Nanobody edits against a GNAT family acetyltransferase

A tryptophan on a beta strand is the landmark of this site on a GNAT family acetyltransferase from Gammaproteobacteria. Around it lie small hydrophobic side chains, a helix face and several loops. The structures and binding effects described here are all computed, and none has been measured.

Target sequence: MSQIPSVTIKPINWKETLPLRHKVLWPDKPVGFCLVDGDESAWHLGAYLDETMVGVASVFALGEQARLRKFAVDPEHQNKGIGSQMLTFIINALRQQGTVSTFWCDARESASAVYQRVGMKKYGERFFKGDIPYFKMSMSIK

Starting nanobody: QVQLQESGGGLVQPGGSLRLSCAASGTIRLSLNVGWYRQAPGKERELVASIFVQDYAEYAESVEGRFTISRDNVKNTLYLQMNSLKPEDTAMYYCRDNAYGSWGQGTQVTVSS

Predicted complex (target, then binder):
């Protein structure tokens, strides 16, 4: 309990997501590969230890659904509860707002535990992006 | 199915203020993600401000500190308070519900001395 670092989670501009998206998700591609259609109107969050951004997440709205995309925690800071803190922050904000029924993402199978810990469940069939297995994961927002 | 109607535009002198409203009707409430866009003559439509969830607003750099986006979920209405208006703010202003891709018809704002 006392060993979990305290992070500051705050909204950021979409351009500020790009360094960590690139470093963590697509290090061998140009930075432009990390862009997502709709970035300029989506909700972007950075997680900070002191002045260092160590995590990013982006939330997109479609109807009554909110989709998490490009969720990444710097490998040097993983397994410190940062991912869970970011997901919990997002889920609480969506509940407070009151117009979202479902929060979902495409989750790597290997990362399923962090999503399950915050109450998301797998649904549908396993699928692949390249050679990496994925499941869709979702939860009801109330 | 969201039908959006903007109002509150008009002619105003530099330094003045206007408050735009966007009323949503039909069977669907304003979504999680709504915003204001503008288009000046000969320019592409650009984001002015958007609001996601209750307290997370994003603003174009050119309007930050002068404009405030807000929403009233009881009235199902989105607002844009525009202060310290400049001639460069002259444009047609559009409301958009980004979760449904729905646009309003627009309201003209003209800032002229």
């Amino acid at each position: 309990m006392s060993q979990i670092p305290s992070v500051t989670i705050k909204p950021i501009n979409w351009k500020e997501t790009l360094p960590l998206r690139h470093k963590v998700l697509w290090p061998d591609k140009p930075v432009g590969f990390c862009l997502v259609d709709g970035d300029e109107s989506a909700w972007h969050l950075g997680a900070y230890l002191d002045e260092t951004m160590v995590g990013v997440a982006s939330v997109f709205a479609l109807g009554e659904q909110a989709r998490l995309r490009k969720f990444a925690v710097d490998p040097e800071h993983q397994n410190k509860g940062i991912g869970s803190q970011m997901l919990t922050f997002i889920i609480n904000a969506l509940r407070q707002q009151g117009t979202v029924s479902t929060f979902w993402c495409d989750a790597r199978e290997s990362a399923s535990a962090v999503y399950q810990r915050v109450g998301m469940k797998k649904y549908g069939e396993r699928f692949f992006k390249g050679d990496i297995p994925y499941f869709k994961m979702s939860m009801s927002i109330k | 199915q969201v039908q959006l109607q903007e109002s509150g535009g008009g002619l105003v002198q530099p330094g003045g203020s206007l408050r735009l409203s966007c009323a949503a009707s039909g069977t669907i409430r304003l979504s999680l993600n709504v915003g204001w866009y503008r288009q000046a003559p000969g320019k592409e439509r650009e984001l002015v401000a958007s609001i996601f969830v209750q307290d997370y607003a994003e603003y174009a750099e050119s309007v930050e500190g002068r404009f405030t986006i807000s929403r009233d979920n009881v009235k199902n209405t989105l607002y844009l308070q525009m202060n310290s208006l400049k001639p460069e703010d002259t444009a047609m202003y559009y409301c958009r519900d980004n979760a449904y891709g729905s646009w309003g018809q627009g309201t003209q704002v003209t800032v002229s001395s």

Numbering runs sequentially along each chain, with no antibody scheme, and the tryptophan is target W43. Every edit is in the binder, and each variant is built on and compared with the running best, initially the starting nanobody.

L30A+S50N changes two peripheral residues: L30 in CDR1 grazes target T99, and S50 in CDR2 grazes target S41. In this variant, predicted recognition of the target is far poorer. No reliable pose emerges, and such light contacts do little to explain so large a loss.

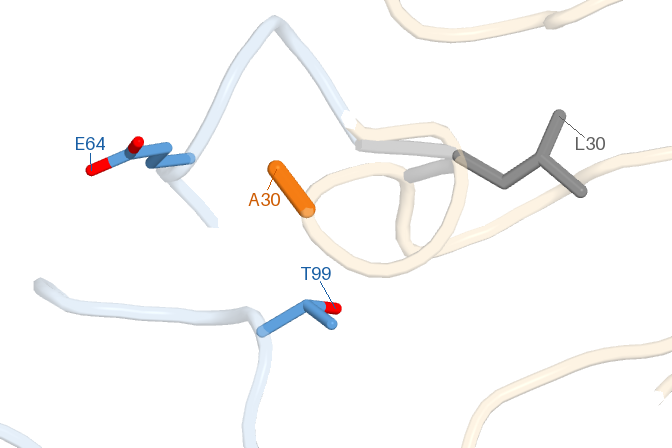
L30A is overlaid on the earlier pose near target E64 and T99, with the old side chain gray, the new one orange and target residues blue. Throughout, dashed lines are the polar contacts of just the one model drawn; the text follows the consensus of the predictions, so the two can differ.

Y56I+Y100I replaces two tyrosines. Y56 in CDR2 lies against target P11, W43 and F89, and Y100 in CDR3 rests on target G63. Where these edits are made, predicted affinity falls steeply. The binder cannot be placed with confidence. Isoleucine may be a poor substitute for a flat ring at either position.

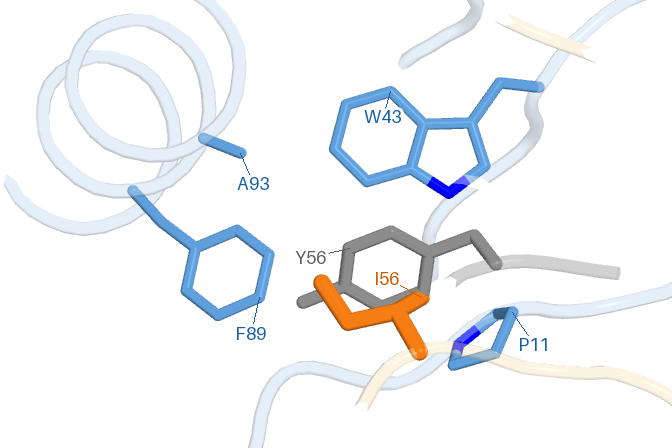
Y56I is shown with target P11, W43, F89 and A93.

L32I+F52L alters two hydrophobic residues. L32 in CDR1 touches target A61, L94, Q97 and V100 and makes a backbone hydrogen bond to T99. F52 in CDR2 sits among target A42, W43, V59, F60 and A61. Upon these edits, the complex is expected to form much less readily. There is no dependable pose. Leucine may underfill the ring's space, though the two edits cannot be separated here.

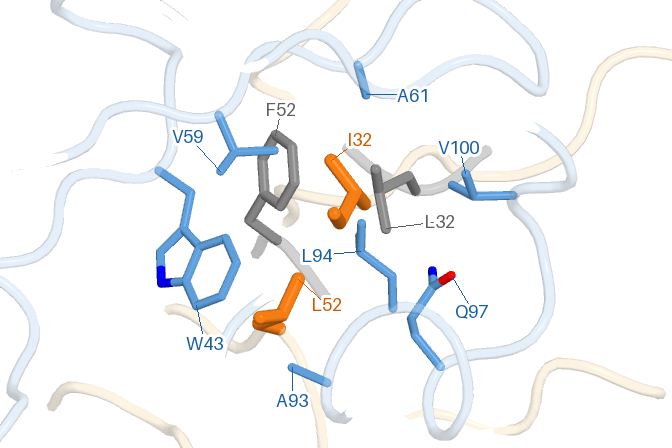
L32I+F52L is shown among target W43, V59, A61, L94 and V100.

I28S+L32I pairs the same edit at L32 with one at I28, a CDR1 residue lacking any steady target contact. In this variant, predicted recognition is far better, and it becomes the running best. I32 touches just target Q97 and V100, while binder L47 and S50 settle against target E40 and S41, respectively. Branching close to the backbone at 32, or a polar residue at 28, may reseat the loop. Since L32I can be accommodated, F52L is the likelier cause of the previous loss.

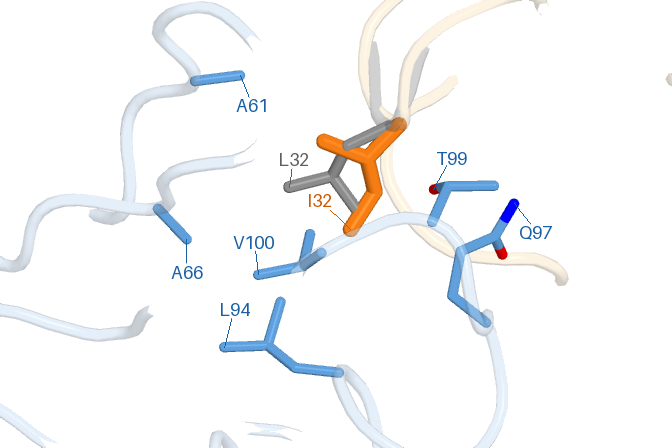
L32I is shown beside target A61, L94, Q97 and V100.

V53P+E58K edits CDR2, where V53 leans on target W43 and E58 now only brushes target I12 and N13. With this pair, modelled affinity drops. P53 touches target W43 and Q97, and K58 hydrogen bonds to the backbone of target E40. Binder F52 loses target V59 and F60, while binder I32 gains target A61 and L94. These mixed changes give no clear cause.

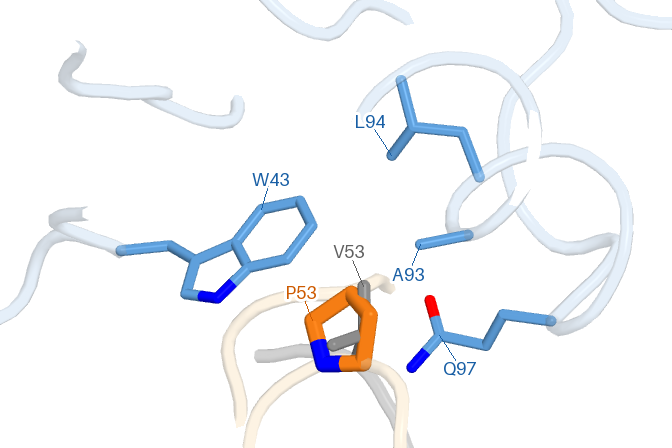
V53P is shown with target W43, A93, L94 and Q97.

L30P+S50K changes L30, still grazing target T99, and S50, now resting on target S41. Upon these edits, the modelled complex forms far less readily. P30 meets target T99, and K50 hydrogen bonds to the backbone of target E40 and A42. However, binder F52 loses target A42 and F60, and binder A99 loses target L62. The long lysine may wedge the surfaces apart despite its new bonds, or proline may strain CDR1.

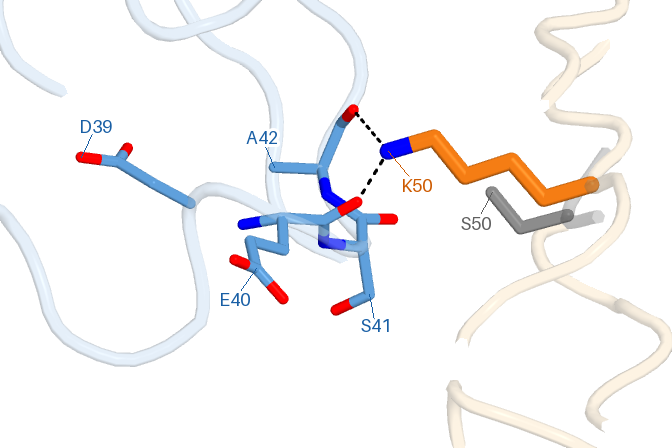
S50K is shown beside target D39, E40, S41 and A42.

N33S+Y100F shortens N33 in CDR1, which hydrogen bonds to the backbone of target S41, and removes the hydroxyl from Y100, over target G63. In this variant, computed recognition is poorer. F100 keeps that contact, but S33 only skims target S41 and A61, and binder Q54 loses its backbone hydrogen bond to target Q97. The missing bonds may account for the decline, whichever edit causes it.

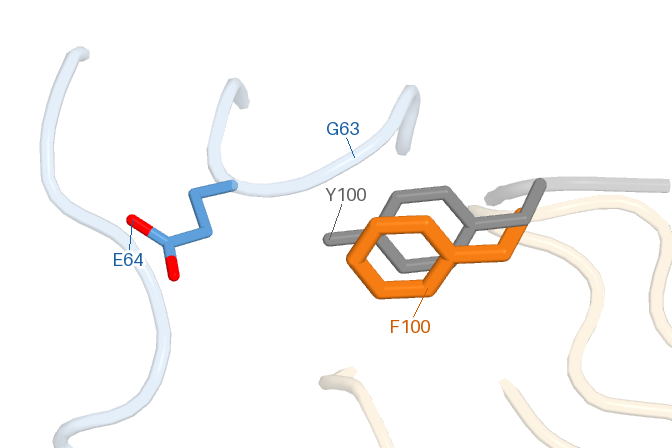
Y100F is shown next to target G63 and E64.

V53P+Q54G changes CDR2 neighbours: V53 against target W43, and Q54 with its backbone bond to target Q97. Where both edits are made, predicted affinity falls sharply. The pose shifts, with P53 reaching target A93, L94 and Q97 as well as W43, and G54 scarcely meeting A93. Binder L47 and S50 leave target E40 and S41. Rigid proline beside flexible glycine probably reshapes the loop.

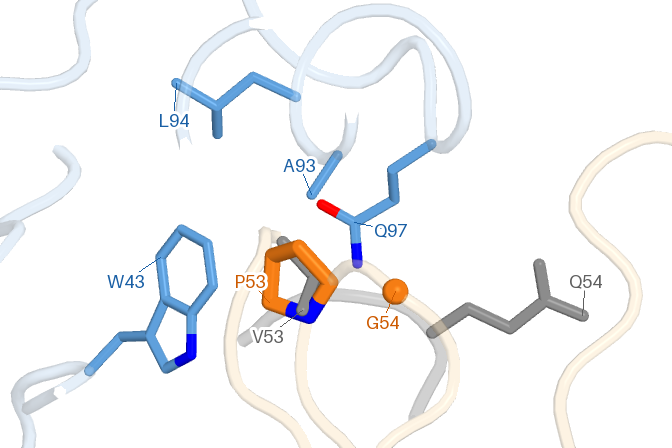
V53P+Q54G is shown with target W43, A93, L94 and Q97.

F52N+Y100G removes the F52 ring from the patch around target W43 and the Y100 ring from target G63. Upon these edits, the complex is predicted to form far less readily. No convincing arrangement is found. A polar amide likely suits that hydrophobic patch badly, and glycine leaves no side chain to cover the target loop.

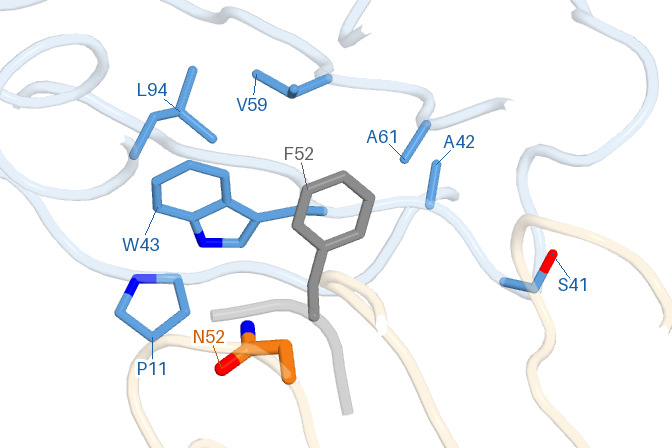
F52N is shown among target A42, W43, V59 and A61.

S50D+F52Y puts a charge at S50, against target S41, and a hydroxyl on F52, beside target W43 and V59. In this variant, expected recognition is much poorer. Its pose is uncertain. Aspartate may be repelled by target E40, and the hydroxyl may be buried without a partner.

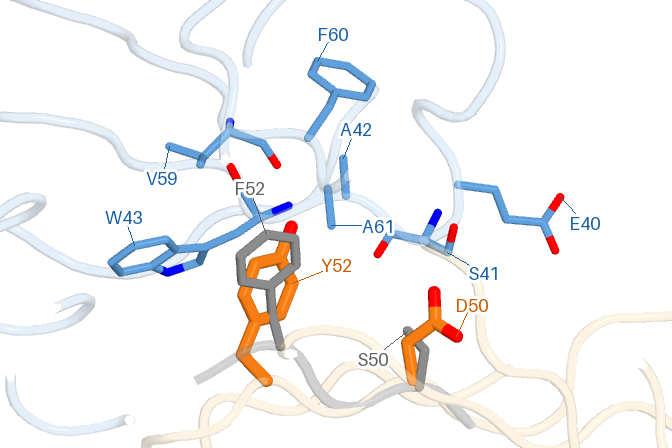
S50D+F52Y is overlaid on the earlier pose near target E40, S41, W43 and V59.

L30A+Y100W trims the leucine grazing target T99 and enlarges the ring on target G63. Where these edits are made, predicted affinity is roughly preserved, and the running best stays. A30 still brushes target T99, and W100 spans target G63 and E64. Binder R29 gains a hydrogen bond to the backbone of target G98, while binder A99 loses target A61 and L62. Gains and losses may cancel. Tolerance of L30A here points to S50N as the trouble in the first variant.

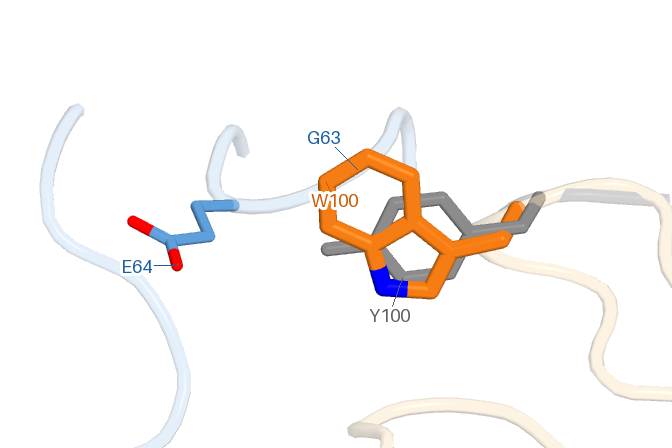
Y100W is shown next to target G63 and E64.

I32M+A99G changes I32, against target Q97 and V100, and A99 in CDR3, which nestles on target A61, L62 and G63 and shares a backbone hydrogen bond with G63. Upon these edits, the computed complex forms much less readily. M32 reaches target V59, A61, L94 and V100, whereas G99 keeps only the backbone bond. Binder L47 and S50 lose target E40 and S41. Removing the methyl may loosen CDR3, or the longer methionine may unseat the binder.

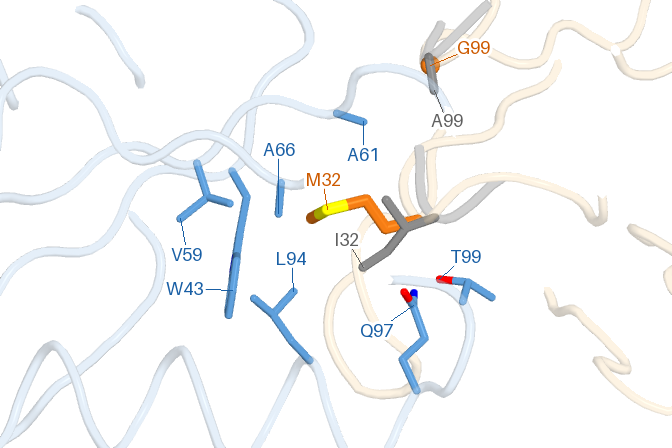
I32M+A99G is shown with target V59, A61, L94 and Q97.

I32T+F52L shrinks both I32, on target Q97 and V100, and F52, in the patch around target W43. In this variant, predicted recognition is far poorer. No trustworthy pose results. Leucine at 52 has now fared badly with different partners, suggesting the ring matters, though polar threonine may add to the cost.

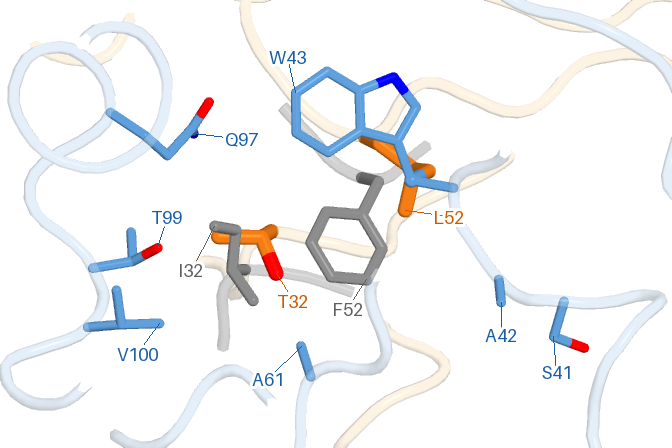
I32T+F52L is shown among target W43, A61, Q97 and V100.

F52Y+V53E adds polarity to two residues that both touch target W43. With this pair, expected affinity plunges. The binder finds no settled position, plausibly because a hydroxyl and a carboxylate are costly to strip of water against a hydrophobic surface.

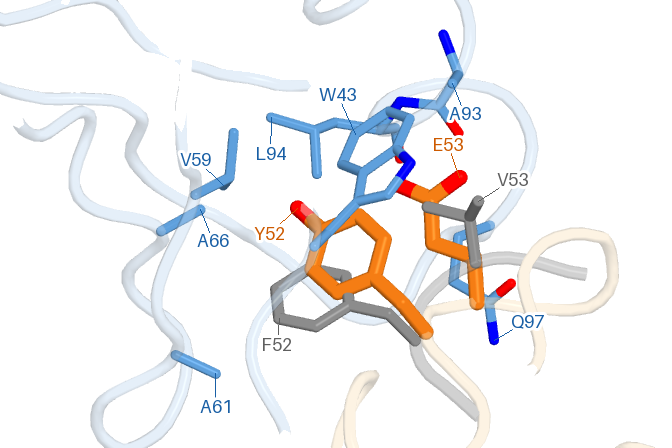
F52Y+V53E is overlaid on the earlier pose near target W43, V59, A61 and L94.

F52R+V53I gives those same neighbours of target W43 a positive charge and extra bulk, respectively. Upon these edits, the complex is predicted to form far less readily. The new contacts cannot be assigned reliably. Burying arginine seems a bigger problem than adding a carbon at 53, although neither is tested alone.

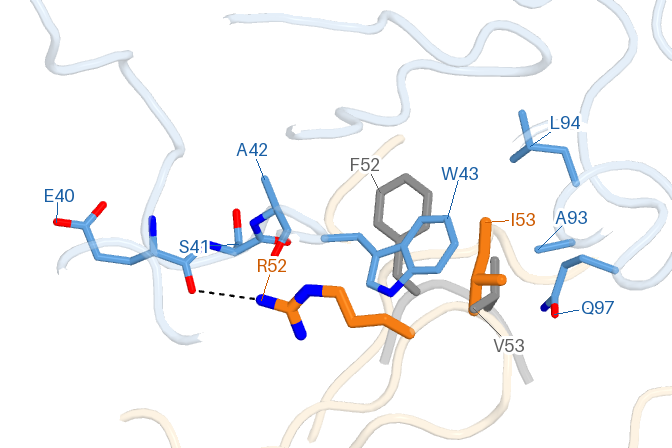
F52R+V53I is shown with target E40, A42, W43 and Q97.

N33S+V53P changes N33, bonded to the backbone of target S41, and V53, against target W43. In this variant, predicted recognition is better, and it becomes the running best. S33 keeps the hydrogen bond, and P53 touches target Q97 as well as W43. Binder I32 trades target V100 for A61 and L94, and binder F52 gains target S41, although binder L47 and S50 lose target E40 and S41. Proline may brace CDR2 while the shorter serine allows a snug fit. Both edits appeared earlier in losing variants, so either their partners were responsible or these two depend on each other.

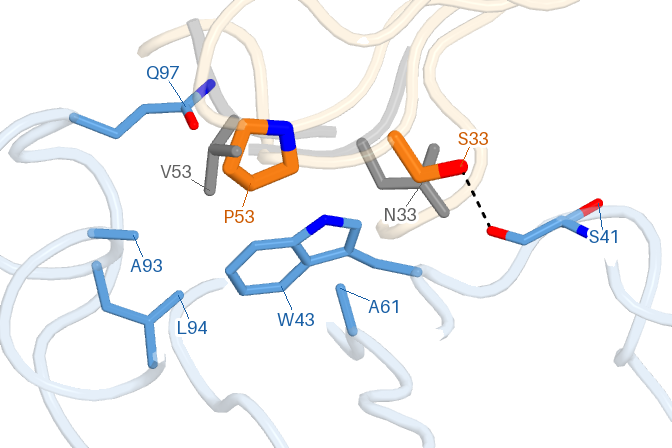
N33S+V53P is shown with target S41, W43, A61 and Q97.

The overall best is I28S+L32I+N33S+V53P, which has a confidently modelled interface and is predicted to bind far better than the start.

Final sequence: QVQLQESGGGLVQPGGSLRLSCAASGTSRLSISVGWYRQAPGKERELVASIFPQDYAEYAESVEGRFTISRDNVKNTLYLQMNSLKPEDTAMYYCRDNAYGSWGQGTQVTVSS

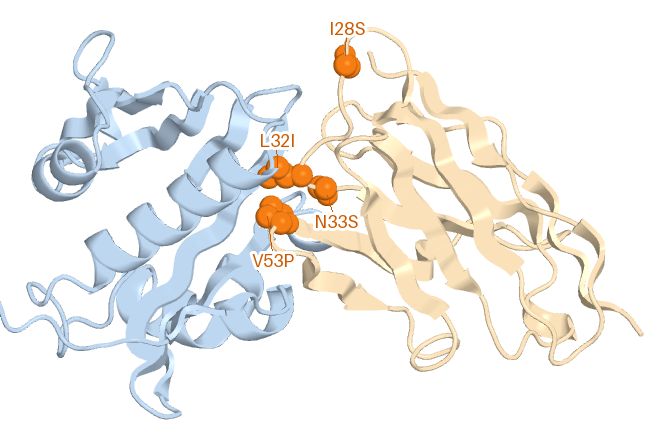
The whole final complex is shown with the target pale blue, the binder pale orange and the side chains that differ from the start as orange spheres.

For this target, the predictions favor a hydrophobic centre: phenylalanine at binder position 52 against target A42 and W43, isoleucine at 32 against target A61, L94 and Q97, and proline at 53 between target W43 and Q97. The isoleucine is favored together with serine at 28, and the proline together with serine at 33, which bonds to the backbone of target S41. Around that centre, they favor keeping binder Q54 on target F89 and A93, Y56 on target P11, and E58 bonded to target N13. At the target's G63 loop, they prefer alanine at 99 and tyrosine, or perhaps tryptophan, at 100.

The edits to avoid, all judged from pairs, are replacing F52 (even with leucine or tyrosine), putting larger or charged residues at 50, and introducing glycine at 54, 99 or 100. Extra contacts or hydrogen bonds alone are a poor guide, since several variants gain them and still lose predicted affinity.